Interviewer: The surface to be covered, on the UPF0235 protein C15orf40 homolog from tetrapods, spans a helical stretch, a proline-rich loop and nearby strands.

The target's sequence is MLRQRGRGSEEGMLRRCWRPVAGMSSKGKEQHKKAVKPPASGPVGIDKNGSVTIAIHAKPGSKLNAVTDVTTEAVGIAIAAPPSDGEANAELCRYLSKVLEIKKSDIVLEKGGKSRDKVVKLLVSRTPEAVLEKLKKEAAAS

The 77-residue minibinder starts as SRYEYERQIRELEREVMRTIREHGFSPNFMYLFLRMMREIREQSESMELYVEYARQFSENFIEELRKMARERAAENQ

Designer: All structures and binding effects here are computed, with none measured at the bench.

Interviewer: Is the binder's S26->I variant a stronger or weaker candidate?

Designer: Weaker, by prediction. This loop position trades a small hydroxyl for a branched hydrocarbon. Neither version docks convincingly, so contacts cannot say why.

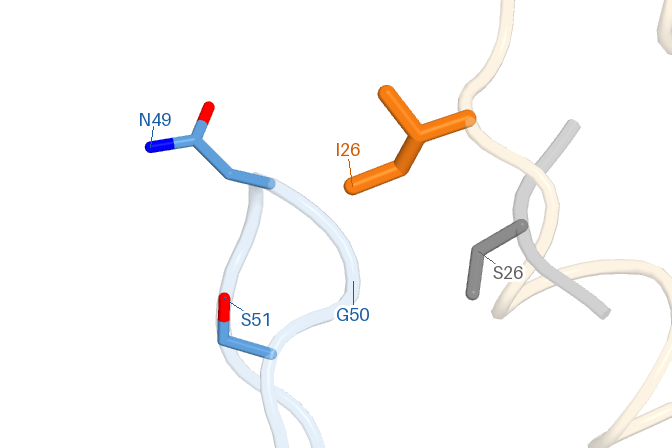
S26->I, with the old side chain gray, the new one orange, and target N49, G50 and S51 blue. Dashes in these pictures mark polar contacts in a single prediction; the discussion ignores those that don't recur across predictions.

Interviewer: Would N28->V + M36->I strengthen the grip?

Designer: No, the predicted grip weakens. Both put beta-branched side chains in helix 2, which may suit it poorly, but placement remains uncertain.

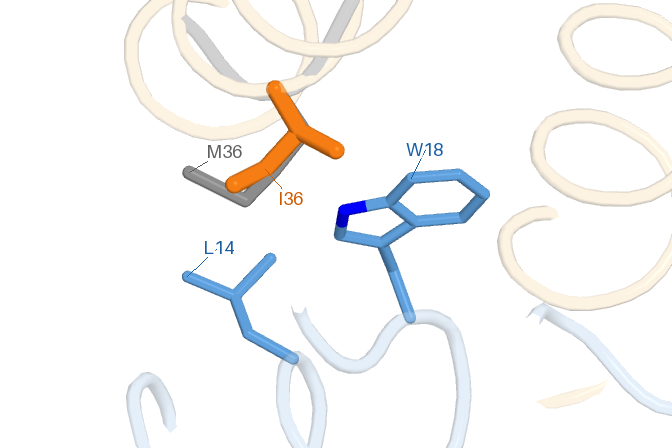
M36->I near target L14 and W18, with the old binder laid onto the new pose.

Interviewer: What consequence does Y31->K + Q56->M have?

Designer: Modelled binding becomes weaker. Helix 2 swaps a ring for a charge and helix 3 loses an amide, with no reliable docking to separate their effects.

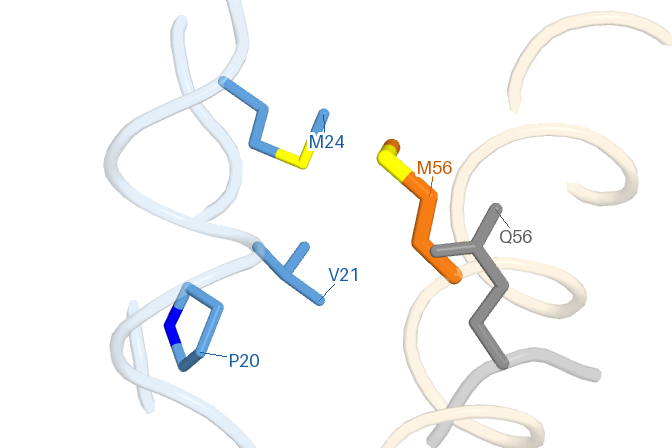
Q56->M near target P20, V21 and M24.

Interviewer: Is R66->E a gain, a loss or neutral?

Designer: Neutral, as computed. Reversing this helix 3 charge leaves the pose unresolved, and the starting design remains the baseline.

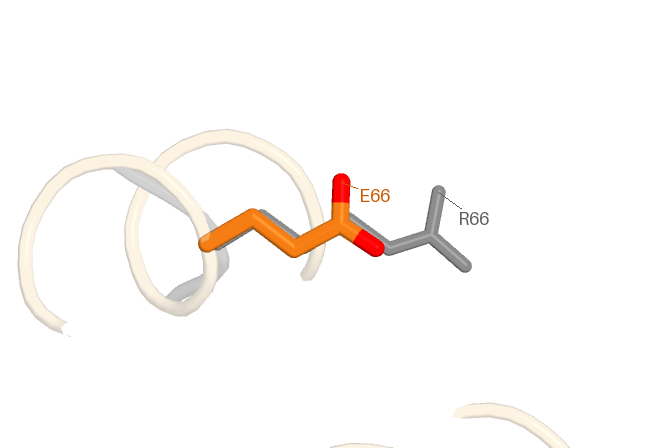
R66->E, with no target residue close enough to draw.

Interviewer: Does E39->W make a stronger or weaker candidate?

Designer: Far stronger, the prediction suggests. A defined pose emerges, with the helix 2 tryptophan against target W18, K37, P38 and P39. Its broad indole plausibly suits those aromatic and proline rings much better than a charged glutamate. This becomes the baseline.

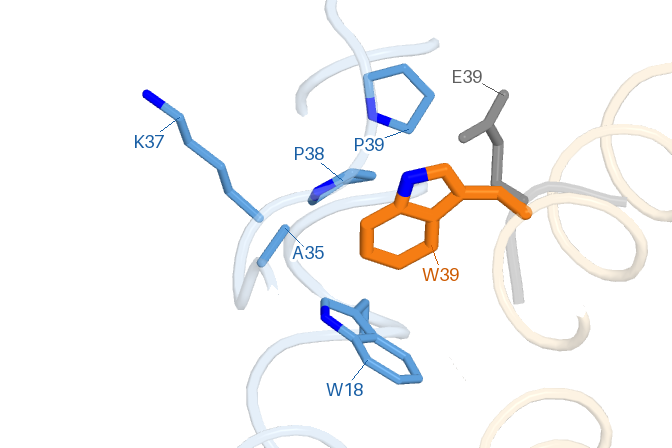
E39->W among target W18, K37, P38 and P39.

Interviewer: Would W39->Y tighten the hold?

Designer: No, it is expected to loosen. Tyrosine keeps target W18 and P39, adds V36 and hydrogen-bonds to the K37 backbone, but stops resting against K37 and P38. Contacts shift elsewhere too. Apparently the hydrogen bond cannot replace the larger ring.

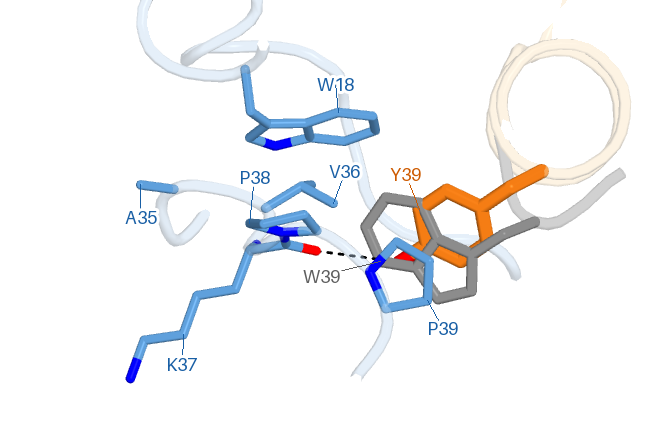
W39->Y beside target W18, V36, K37, P38 and P39.

Interviewer: What does W39->V do?

Designer: Predicted binding becomes much weaker, and the defined pose disappears. Valine is probably too short to bridge target W18 and the prolines, so hydrophobicity alone seems insufficient.

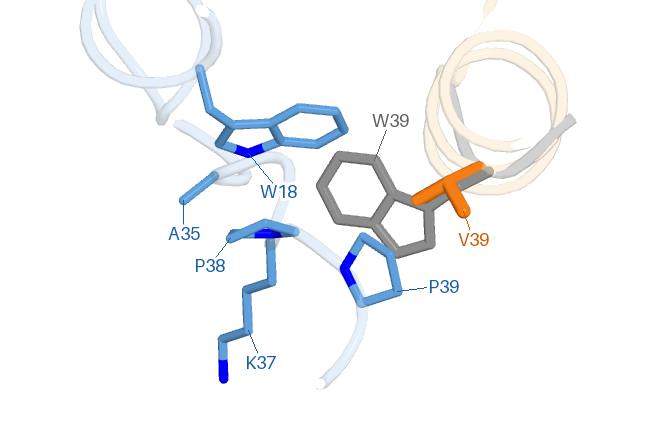
W39->V near target W18, K37, P38 and P39.

Interviewer: How would you label Y31->W?

Designer: A predicted gain. This helix 2 ring moves from target T127 to P128, perhaps because proline offers indole a good stacking surface. Binder Y53 loses target M24 and binder F61 loses L14, yet this is the new baseline.

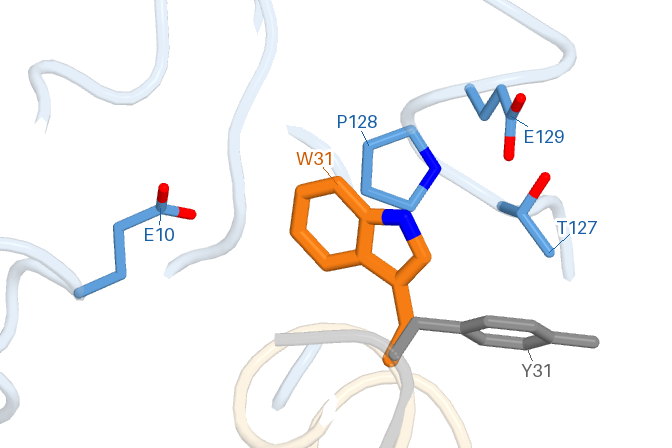
Y31->W beside target T127, P128 and E129.

Interviewer: Is I40->V stronger or weaker?

Designer: Neither; it is modelled as equivalent. Either side chain reaches target W18 from helix 2, so the extra carbon seems dispensable. Surrounding contacts reshuffle, and I40 stays.

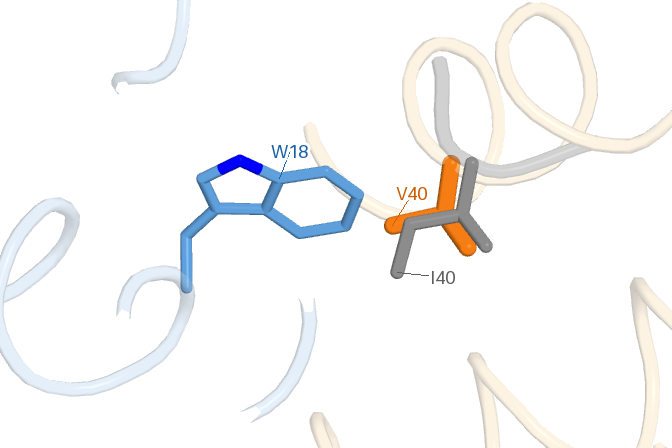
I40->V against target W18.

Interviewer: Would E71->R improve the grip?

Designer: No, predicted binding stays roughly level. Neither charge at this helix 3 position makes lasting contact with the target.

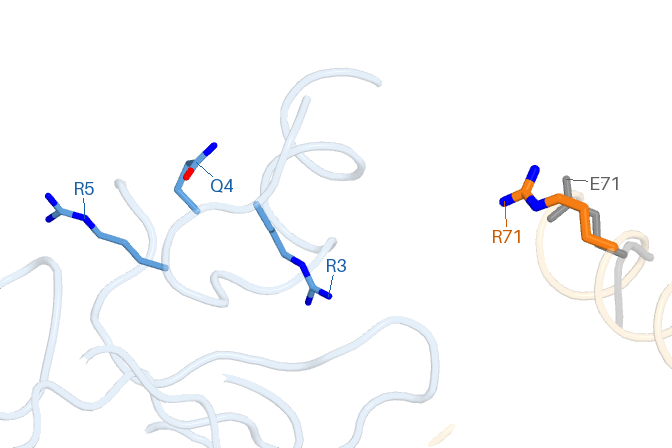
E71->R with target R3, Q4 and R5.

Interviewer: What follows from Q56->V + F61->Y?

Designer: Computed binding becomes stronger. In helix 3, valine keeps glutamine's contacts with target V21 and M24, plausibly a better nonpolar match. Tyrosine retains target M13 and C17 and adds L14, while binder Y53 gains M24 and K34 but leaves W18. Neither mutation can take sole credit, and both join the baseline.

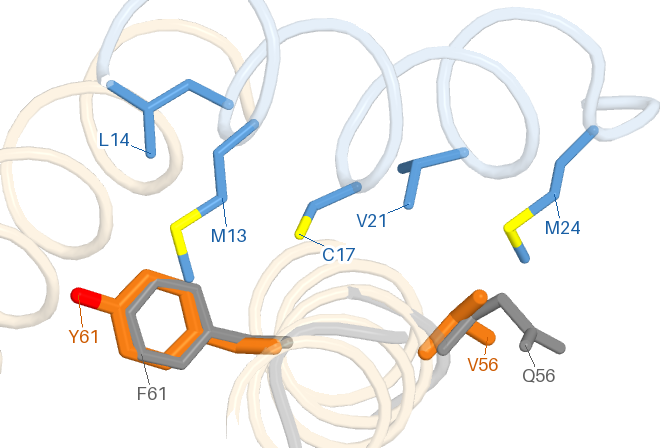
Q56->V + F61->Y along target M13, L14, C17, V21 and M24.

Interviewer: Gain, loss or neutral for R2->E + I40->V?

Designer: Neutral, by prediction. Position 2, in helix 1, has no persistent target partner either way, and valine again preserves contact with target W18. Neither is kept.

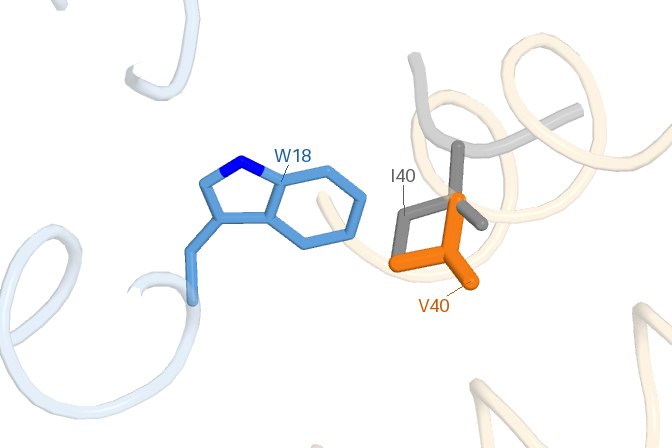
I40->V beside target W18.

Interviewer: Which way does F29->Q + Y53->D move the candidate?

Designer: Toward weaker predicted binding. In helix 2, F29 lay against target I46, N49 and G50; glutamine instead hydrogen-bonds to the K48 backbone. In helix 3, Y53 covered target V21, M24 and K34; aspartate touches W18 and bonds to the V21 backbone. Binder E52 and V56 also lose their contacts. Polar bonds seem poor compensation for ring packing, though either mutation could be responsible.

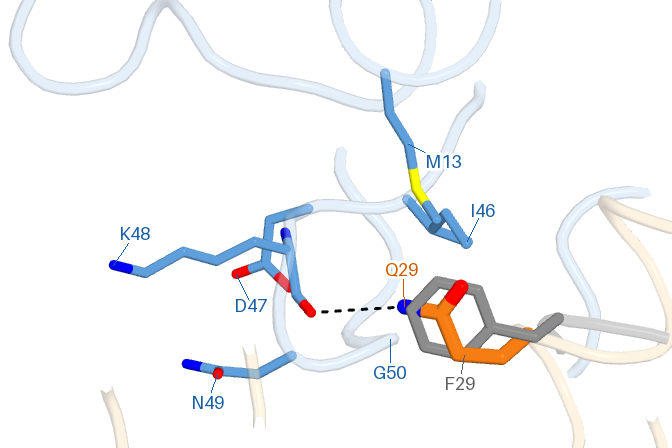
F29->Q near target I46, K48, N49 and G50.

Interviewer: Would E52->D strengthen binding?

Designer: No, it is expected to stay about the same. The shorter helix 3 acid only grazes target M24, suggesting glutamate's contact there matters little.

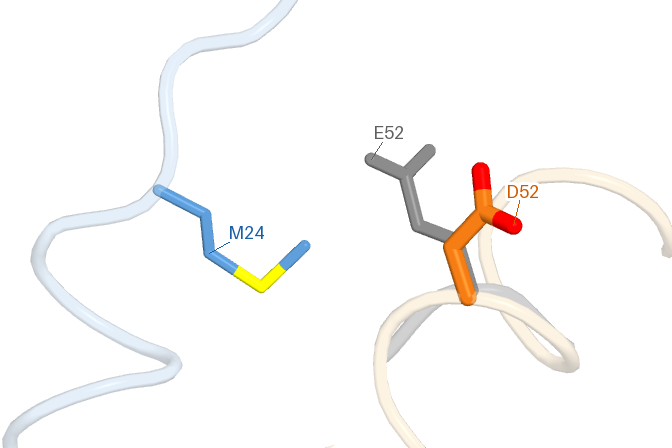
E52->D near target M24.

Interviewer: What is the effect of Y61->H?

Designer: Modelled binding becomes far weaker. Histidine keeps target M13 but loses L14 and C17, and binder Y53 leaves target K34. A smaller, more polar ring probably covers this nonpolar helix face poorly.

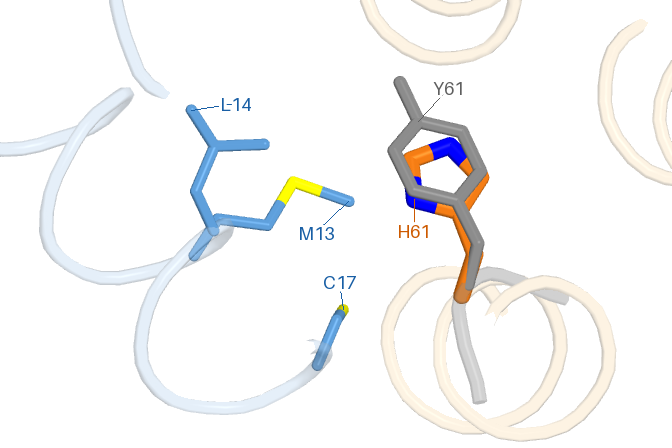
Y61->H facing target M13, L14 and C17.

Interviewer: How do you classify R35->F + M68->L?

Designer: A large predicted loss. In helix 2, R35 only brushed target E10, A40 and S41, whereas phenylalanine meets P39. In helix 3, position 68 leaves target M13 for K48, and binder Y61 loses target L14. Losing the charge or methionine's flexible reach could matter; the pair cannot tell us which.

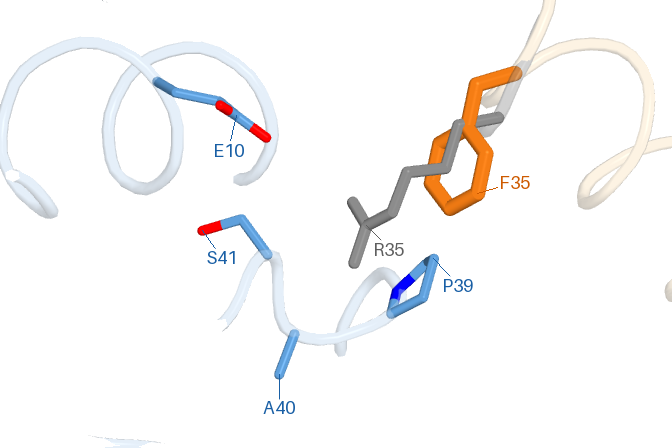
R35->F near target E10, P39, A40 and S41.

Interviewer: Is E52->L a stronger or weaker candidate?

Designer: Weaker, as computed. Leucine touches target M24 as glutamate did, while binder Y53 loses it. The contacts explain little, although both acids fare better here, hinting at a preference for polarity.

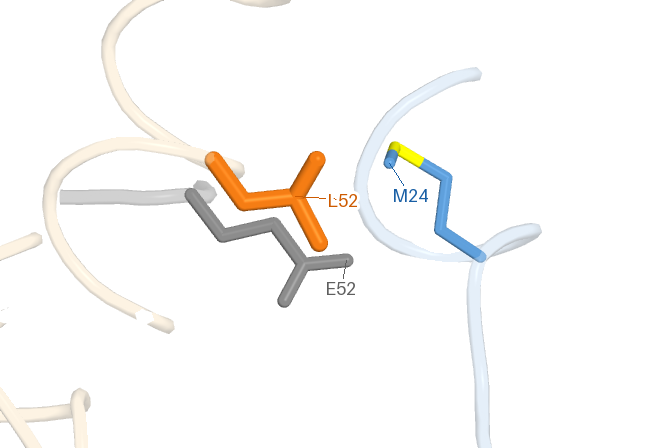
E52->L beside target M24.

Interviewer: Which design is best overall?

Designer: The one carrying Y31->W + E39->W + Q56->V + F61->Y, with a confidently modelled interface and far better predicted binding than the start.

Its sequence is SRYEYERQIRELEREVMRTIREHGFSPNFMWLFLRMMRWIREQSESMELYVEYARVFSENYIEELRKMARERAAENQ

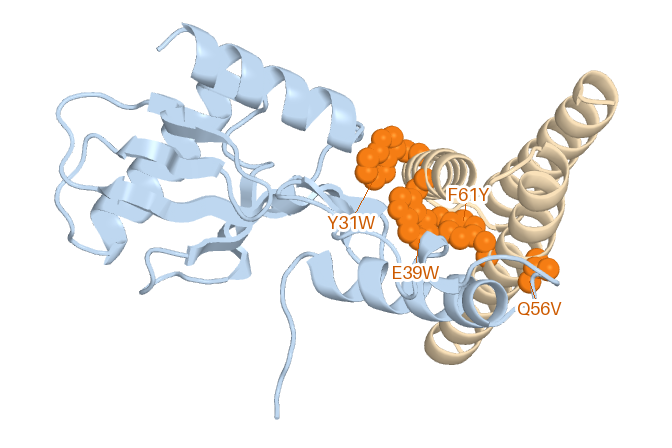
The final complex, target pale blue and binder pale orange, with side chains that differ from the start as orange spheres.

Interviewer: What does this target want from a binder?

Designer: The predictions favor large aromatics backed by nonpolar neighbors. Binder W39 matters most clearly, bridging target W18 and the proline-rich loop, while W31 meets target P128. Along the target's helix, they favor tyrosine at 61 over M13, L14 and C17, together with valine at 56 against V21 and M24. Binder F29 and Y53 supply further ring contacts. Salt bridges from binder E45 to target K33 and binder E64 to target R16 appear too, though no variant probes them.

Position 40 accepts isoleucine or valine, 52 takes either acid, and charge reversals at 2, 66 and 71 seem immaterial. The predictions discourage smaller residues at 39, histidine at 61, leucine at 52, making both 29 and 53 polar, and combining R35->F + M68->L.